# Tuning an antibody Fv against mouse Mediator subunit 31

The starting design was an antibody Fv set against a mostly helical surface of mouse Mediator of RNA polymerase II transcription subunit 31. All structures and outcomes here were computed, not measured.

Target sequence: AAAVAMETDDAGNRLRFQLELEFVQCLANPNYLNFLAQRGYFKDKAFVNYLKYLLYWKEPEYAKYLKYPQCLHMLELLQYEHFRKELVNAQCAKFIDEQQILHWQHYSRKRVRLQQALAEQQQQNNTAGK

Starting design: VH: QVQLQESGPGLVKPSETLSLTCTVSGFSDGIYKWHWVRQAPGKGLEWLGVIYSSGYATYNTPFTSRLTISVDTSKNQFSLKLSSVTAADTAVYYCARSFHRRIDHWGQGTLVTVSS VL: EIVLTQSPDFQSVTPKEKVTITCRASQSDIVYFHWYQQKPDQSPKLLIKHVNLLASGIPSRFSGSGSGTDFTLTINSLEAEDAATYYCQQSDGSPFTFGQGTKLEIK

Co-folded model of the target and the binder:
């Protein structure tokens, strides 16, 4: 209702963008994933479809806004039913948390290289299209 | 509410370049994407491509060699250039805006006829 | 490329009756799926967004549904103003693609 009351396209769209930006990054937190799993959100087909909808954050023009880009890896894993089922177990969240410490430097380096590669590709496409 | 308006010549000779501009009432930041879509007379809708406000563009495969989409945010405009046109390129050309992969606003369309 | 195939291509319908238009996608699990209405000599207008959500200002007689590869647009009680061509559209993959259209006329 409040979002509808902000019915100017730009204001409502910017609010939704900001809310989804914050939410998608929360998926990097394994304890939050465990919380969602224990509350039954992953059994709700509408919520699982919403997780698929959030894959648009993988687009380079959206990914550049992410403070915690490792959330994209979690989002990809969440597309698999067996991963969603395992998240109910708190030991799964603990294991992921420990592995995330080991993966932080890896993710940061891969993310920088991917953004550089996509930026170079975009520059080539723009130049070739001129 | 955003408004989009196409402009450009309505008649283009074969082998020449079709050039259209879309003027947008108020560009915002990079949350929107800008599209060109066309519709040949009596036919369906055909997506041509999209450009981000950053200038990054992607094109429908048949058009990658002939189509350029560009943006000029200082003028609130984005443009289409389609080279080497033939009669098959005769269509109504629409500019459009999308948010989160959903086209939600369309221009009124402009008919471009390719004829000698 | 994701191909969308609509059925029927054309339908002539009595006012107040229920109309169903279907769209079959060549890939499953599409989430960016939309319906557009285009009246003669007008631009397309967004009708249904994300499978089953009405766009702003669209009457409640319109509804959308879908599962797997099959998507449906329903008009529960046809009005004369609903005579138009209807297009399904997907944005899950590049390029964005449209169905071939369904032209709806009033008897």
């Amino acid at each position: 209702a409040a979002a509808v009351a902000m019915e100017t396209d730009d204001a409502g769209n910017r609010l939704r963008f900001q809310l989804e930006l914050e939410f998608v990054q929360c998926l990097a937190n394994p304890n939050y994933l465990n919380f969602l799993a224990q509350r039954g959100y992953f059994k709700d087909k509408a919520f699982v479809n919403y997780l698929k909808y959030l894959l648009y954050w993988k687009e380079p023009e959206y990914a550049k806004y992410l403070k915690y880009p490792q959330c994209l890896h979690m989002l990809e894993l969440l597309q698999y039913e067996h991963f969603r089922k395992e998240l109910v177990n708190a030991q799964c969240a603990k294991f992921i948390d420990e592995q995330q410490i080991l993966h932080w430097q890896h993710y940061s380096r891969k993310r920088v290289r991917l953004q550089q590669a996509l930026a170079e590709q975009q520059q080539q496409n723009n130049t070739a299209g001129k | 509410q955003v408004q989009l308006q196409e402009s450009g010549p309505g008649l283009v000779k074969p082998s020449e370049t079709l050039s259209l501009t879309c003027t947008v009432s108020g560009f915002s930041d990079g949350i929107y994407k800008w599209h060109w879509v066309r519709q040949a007379p009596g036919k369906g809708l055909e997506w041509l491509g999209v450009i981000y406000s950053s200038g990054y563009a992607t094109y429908n495969t048949p058009f990658t060699s002939r189509l350029t989409i560009s943006v000029d945010t200082s003028k609130n405009q984005f443009s289409l250039k389609l080279s080497s046109v033939t009669a098959a390129d005769t269509a109504v050309y629409y500019c459009a805006r999308s948010f989160h992969r959903r086209i939600d606003h369309w221009g009124q369309g402009t008919l471009v006829t390719v004829s000698s | 490329e994701i191909v969308l195939t609509q059925s029927p291509d054309f339908q002539s319908v009595t006012p107040k009756e229920k109309v169903t238009i279907t769209c079959r996608a060549s890939q499953s699990d599409i989430v960016y799926f939309h319906w557009y209405q285009q009246k003669p000599d007008q631009s397309p207008k967004l009708l249904i967004k994300h499978v089953n959500l009405l766009a702003s200002g669209i009457p409640s007689r319109f509804s959308g549904s879908g599962s797997g590869t099959d998507f449906t647009l329903t008009i529960n009680s046809l009005e004369a103003e609903d005579a138009a061509t209807y297009y399904c559209q997907q944005s899950d993959g590049s390029p964005f693609t449209f169905g071939q259209g369904t032209k709806l006329e009033i008897k």

Numbering is sequential along each chain. Binder residues carry VH or VL, and all others belong to the target.

VH I31 lay against target N13, R14 and F17, VH F99 touched N13, and VH H100 sat among R16, Y53 and Y56. VH K33 and VH R101 formed salt bridges with E59, and VH R97 with D10. VL V31, VL Y32 and VL H50 gathered around target Y53. This design was the first baseline.

## 1. VH Y56->S, VL D92->E

These changes yielded a looser predicted binder. VH Y56 had only grazed target E61, Q122 and N125, and VL D92 had grazed K52. The variant had no reliable pose, and such faint contacts did not explain the loss.

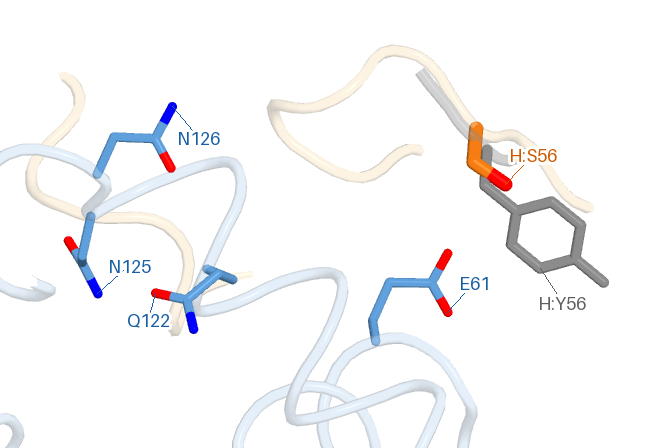
VH Y56->S near target E61, Q122 and N125, with the old side chain gray, the new one orange and target residues blue. Here and below, any dashes link polar atoms that lie close in one sampled model; a bond that most other predictions lack is treated as absent in the text.

## 2. VH Y52->L, VH S54->Q, VL D29->E

Predicted binding was essentially unaffected by this trio. The VH changes removed hydrogen bonds to target E59 and E61, while VL E29 added packing against K52. The pose shifted and the start of VH reached E7, so gains may have offset losses.

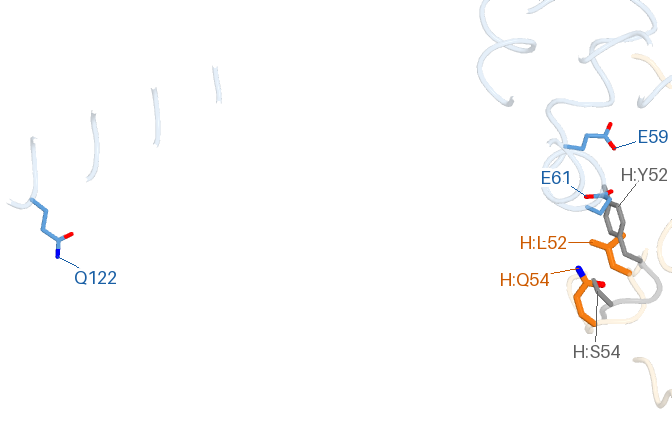
VH Y52->L and VH S54->Q near target E59 and E61.

## 3. VH I31->F, VH Y56->S, VL L53->Q

Set against the baseline, this variant was a roughly equivalent predicted binder. VH F31 kept the isoleucine's contacts and added packing on target Y62, but VH K33 lost its salt bridge to E59. The other two new side chains made no lasting contact.

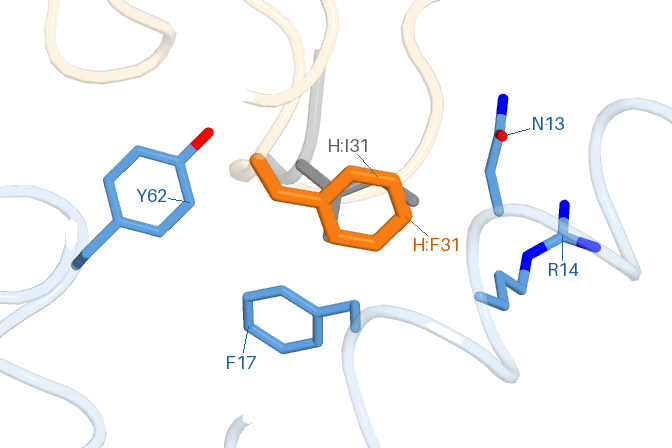
VH I31->F among target N13, R14, F17 and Y62.

## 4. VH G55->T, VH F99->Y, VL V31->F

This variant showed sharply reduced predicted binding. VH F99 had rested on target N13 and VL V31 on K52 and Y53, while VH G55 had no steady partner. Added bulk may have been hard to fit, but no dependable pose showed it.

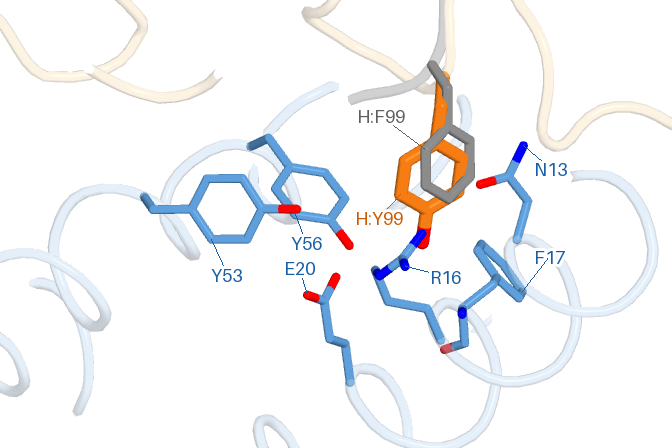
VH F99->Y near target N13, R16 and F17.

## 5. VH I31->F, VH F99->Y

The pair was expected to leave the Fv binding less tightly. Both original residues had touched target N13, and the variant could not be placed with confidence. Since variant 3 tolerated VH F31, suspicion fell on the tyrosine or the combination.

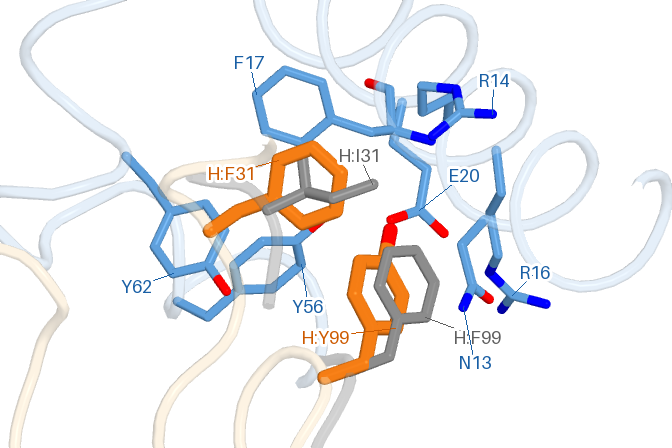
VH I31->F and VH F99->Y near target N13, F17 and Y62.

## 6. VH F99->H, VL Y32->F, VL S56->K

Together these yielded a far looser predicted binder, without a trustworthy pose. VL F32 lacked the hydroxyl that had bonded to the backbone of target Y53, and VH H99 offered N13 a smaller, more polar ring. Either could have mattered. VL S56 had made no steady contact.

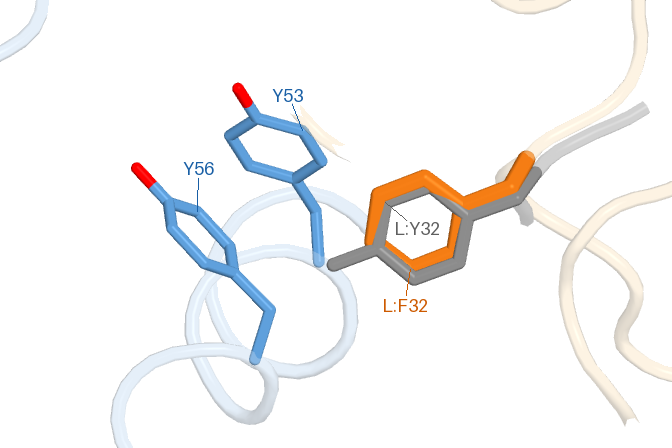
VL Y32->F beside target Y53 and Y56.

## 7. VH Y52->R, VH F99->Y, VL V31->A

Modelled binding was diminished by these changes. They replaced a hydrogen-bond partner of target E59, altered the ring on N13 and shortened the side chain on K52 and Y53. The new pose was too uncertain to separate their effects.

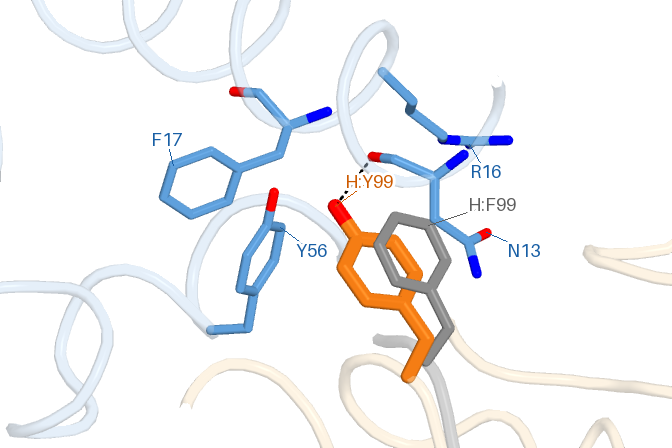
VH F99->Y beside target N13, R16, F17 and Y56.

## 8. VH I31->F, VH Y56->S, VH F99->Y

This variant was a weaker predicted binder than the baseline and had no settled pose. It shared two changes with the neutral variant 3, again suggesting that a hydroxyl on the ring beside target N13 was unwelcome in this setting.

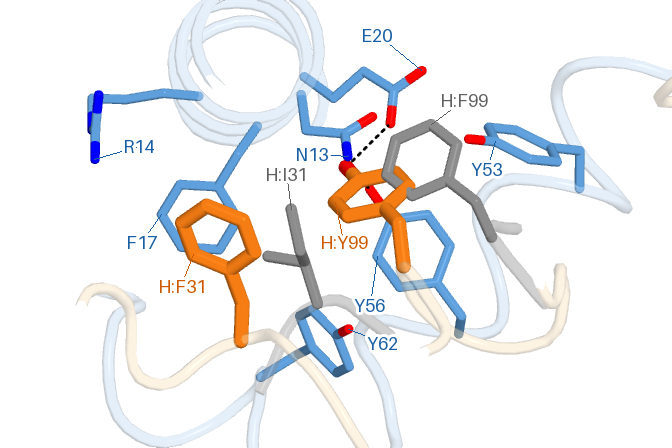
VH I31->F and VH F99->Y near target N13, R14, F17 and Y62.

## 9. VH D29->E, VH Y52->R

This variant showed improved predicted binding and became the baseline. VH D29 had lacked a steady partner, whereas the longer glutamate formed a salt bridge with target R14. VH R52 traded the tyrosine's hydrogen bond to E59 and packing on E61 for a salt bridge with E61.

The pose shifted, moving VH I31 off N13 and R14 and onto Y62. Charge pairing plausibly drove the gain, though neither change was tested alone.

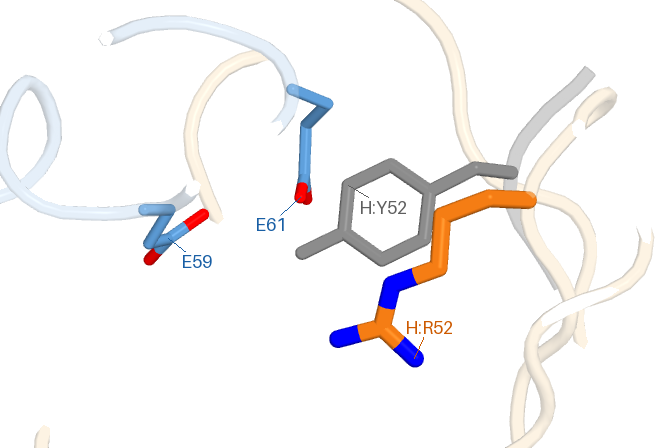
VH Y52->R beside target E59 and E61.

## 10. VH I31->F, VH F99->Y, VH R101->I

These changes were predicted to loosen binding relative to the new baseline. VH F31 added packing on target R14 and VH Y99 bonded to Y56, but VH H100 lost its hydrogen bonds to Y53 and Y56. The uncharged VH I101 also gave up the salt bridge with E59, a likely cost.

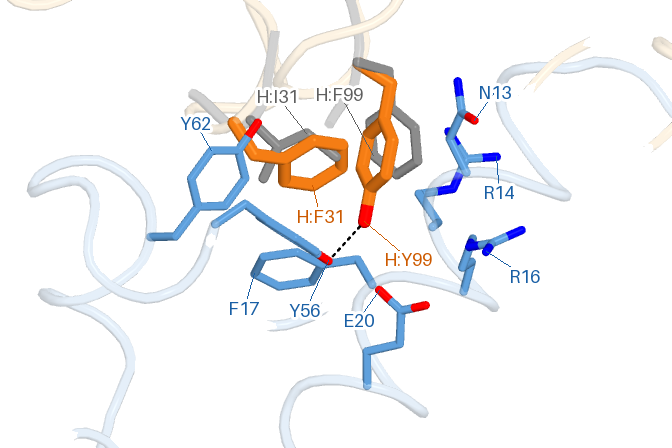
VH F99->Y and VH I31->F near target R14, F17, Y56 and Y62.

## 11. VH F99->Y, VH H105->E, VL Y32->R

This set yielded a much looser predicted binder with no reliable pose. VH H105 had bonded to target D9, which glutamate might repel. VL R32 removed a ring that had lain on Y53 and Y56 and bonded to their backbone. The share owed to VH Y99 was unclear.

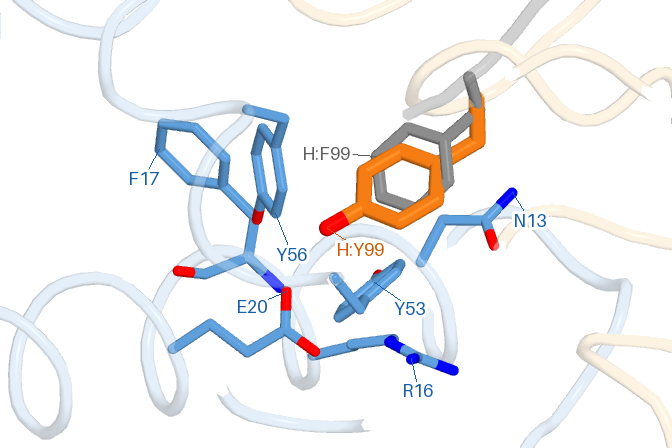
VH F99->Y near target N13, F17, E20 and Y56.

## 12. VH H100->P, VH R102->E, VL L53->Q

Predicted binding was greatly enhanced by these changes, and all three entered the baseline. VH R102, originally close to the like-charged target R16, had lately only brushed N13. Glutamate reversed the charge and formed a salt bridge with R16.

VH P100 lost the histidine's hydrogen bonds to Y53 and Y56, but nestled against both and Y62, keeping the backbone bond to Y62. Its compact, nonpolar ring may have suited this aromatic cluster. VL Q53 dropped a faint contact with R16. The credit belonged to the set.

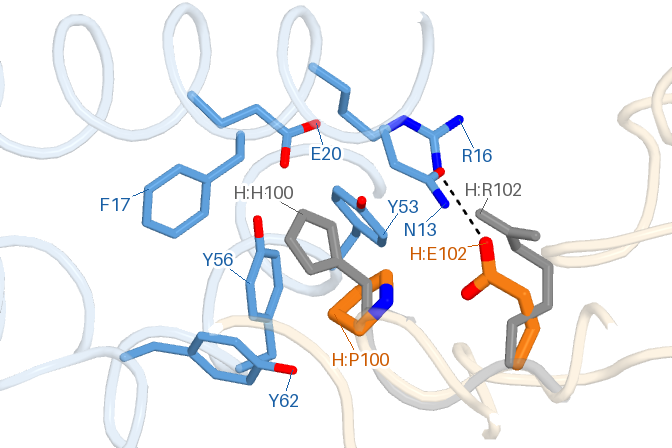
VH H100->P and VH R102->E among target R16, Y53, Y56 and Y62.

## 13. VH I31->F, VL F96->W

Against the updated baseline, this variant was about equivalent in predicted binding. VH F31 added packing on target N13 and Y62, while VH P100 stopped packing on Y62, perhaps an even trade. Neither VL F96 nor VL W96 steadily engaged the target.

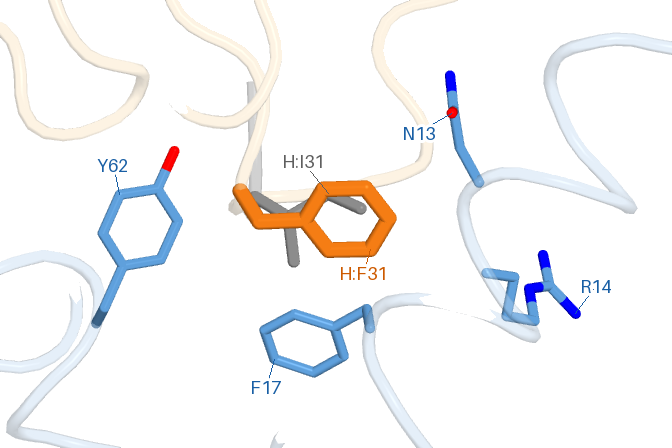
VH I31->F beside target N13, F17 and Y62.

## 14. VH K33->Y, VL H50->F

This variant showed reduced predicted binding. VH K33 had bridged both target E59 and E61, whereas tyrosine offered only a hydrogen bond and packing. The bridge from VH E29 to R14 also disappeared. VL F50 extended its contact from Y53 to N49 and K52, apparently without making up for the lost charge pairs.

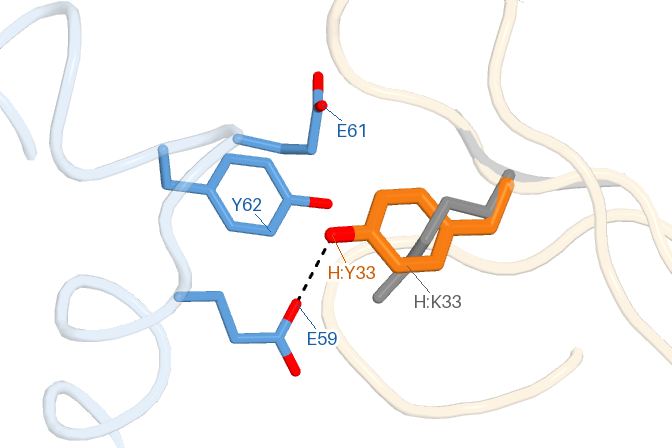
VH K33->Y near target E59, E61 and Y62, with the old binder overlaid on the new pose.

## 15. VH E29->Y, VL V31->E

The pair was expected to leave the target held less tightly. VH Y29 lay against target R14 but could not pair with its charge. VL E31 packed on K52 and Y53 as valine had, gaining no salt bridge. VH R97 also lost its bridge to D10, so weaker charge pairing was a plausible cause.

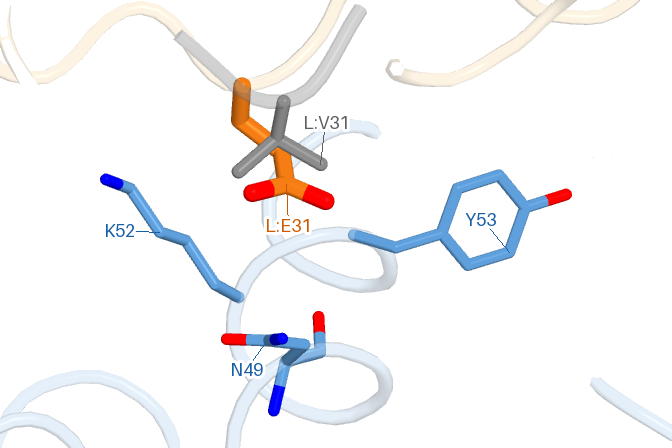
VL V31->E beside target N49, K52 and Y53.

## 16. VH I31->F, VH Y56->S, VL D92->E

These changes yielded a slightly tighter predicted binder and were carried forward. VH F31 kept the contact with target F17 and the backbone bond to Y62, and added packing on N13 and Y62 with nothing lost elsewhere. The other two positions had no steady contact before or after. Those same two changes had fared worse in variant 1, so context seemed to matter.

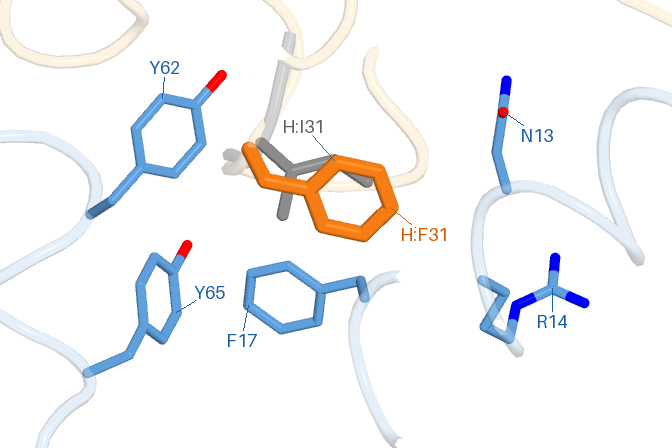
VH I31->F among target N13, F17, Y62 and Y65.

## 17. VH K33->V, VL Y32->L, VL H50->W

Computed binding was diminished by this trio. VH V33 lost the salt bridges to target E59 and E61, and VL L32 lost the hydrogen bonds to the backbone of Y53 and Y56. VL W50 added packing on R16, which seemingly could not replace those polar anchors.

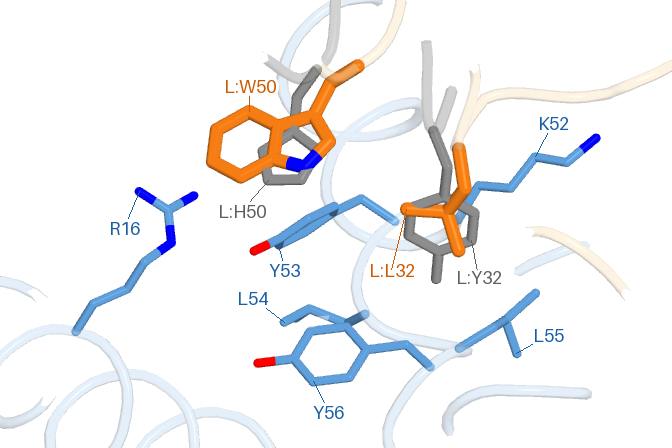
VL Y32->L and VL H50->W near target R16, Y53 and Y56.

## 18. VH E29->L, VH F99->W, VL V31->D

Set against the baseline, this variant was a far weaker predicted binder. VH L29 lost the bridge to target R14, and the bulkier VH W99 kept its packing partners but lost a backbone bond to R16. VL D31 gained a bridge to K52, yet the pose shifted and those from VH K33 to E61 and VH R97 to D10 broke, probably outweighing it.

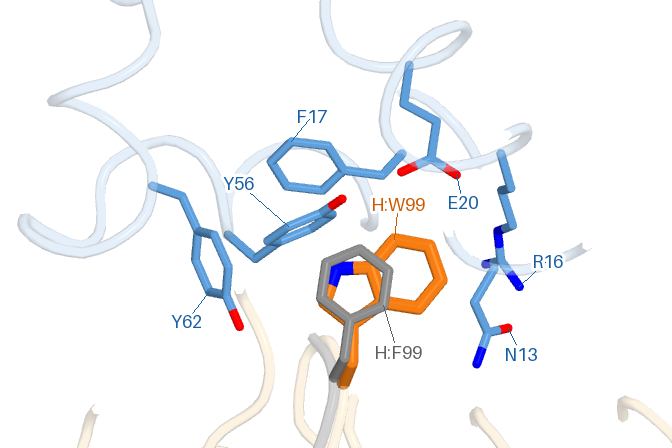
VH F99->W among target N13, R16, F17 and Y62.

## 19. VH S53->Y, VH F99->Y, VL Q53->E

This variant showed essentially unchanged predicted binding and was not kept. VL E53 gained a salt bridge with target R16 as VH E102 lost its own, suggesting a simple swap. VH Y99 exchanged a backbone bond to R16 for hydrogen bonds to Y56 and the F17 backbone, so tyrosine could be accommodated here. VH Y53, like the serine, found no steady partner.

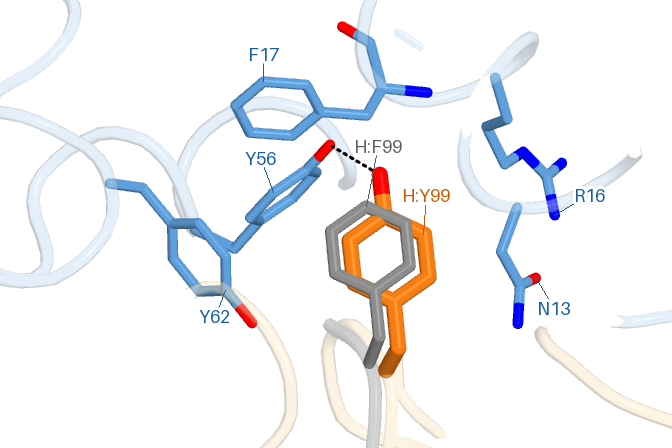
VH F99->Y among target R16, F17, Y56 and Y62.

## The best design and what the target wants

Variant 16 was the best overall, with a confidently modelled interface and far better predicted binding than the start. It combined the changes of variants 9, 12 and 16.

Final design: VH: QVQLQESGPGLVKPSETLSLTCTVSGFSEGFYKWHWVRQAPGKGLEWLGVIRSSGSATYNTPFTSRLTISVDTSKNQFSLKLSSVTAADTAVYYCARSFPREIDHWGQGTLVTVSS VL: EIVLTQSPDFQSVTPKEKVTITCRASQSDIVYFHWYQQKPDQSPKLLIKHVNQLASGIPSRFSGSGSGTDFTLTINSLEAEDAATYYCQQSEGSPFTFGQGTKLEIK

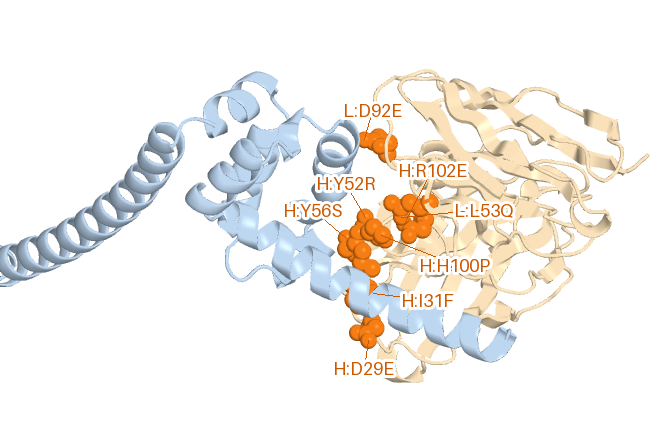
The final complex, with the target pale blue, the binder pale orange and side chains that differ from the start as orange spheres.

The predictions favored matched charges around a nonpolar center. Acidic VH E29 and VH E102 met target R14 and R16, basic VH K33, VH R52 and VH R101 covered E59 and E61, and VH R97 paired with D10. In the center, VH F31 and VH F99 lay on N13, F17 and Y62, although VH I31 did nearly as well. Compact VH P100 fitted against Y53, Y56 and Y62, while VL Y32 supplied both a ring and hydrogen bonds to the target backbone.

The predictions disfavored variants that traded salt bridges for packing or replaced VL Y32. VH F99 and VL V31 were also safest left alone, since no variant changing either improved on its baseline. Because changes always came in groups, these preferences for single positions remain inferences.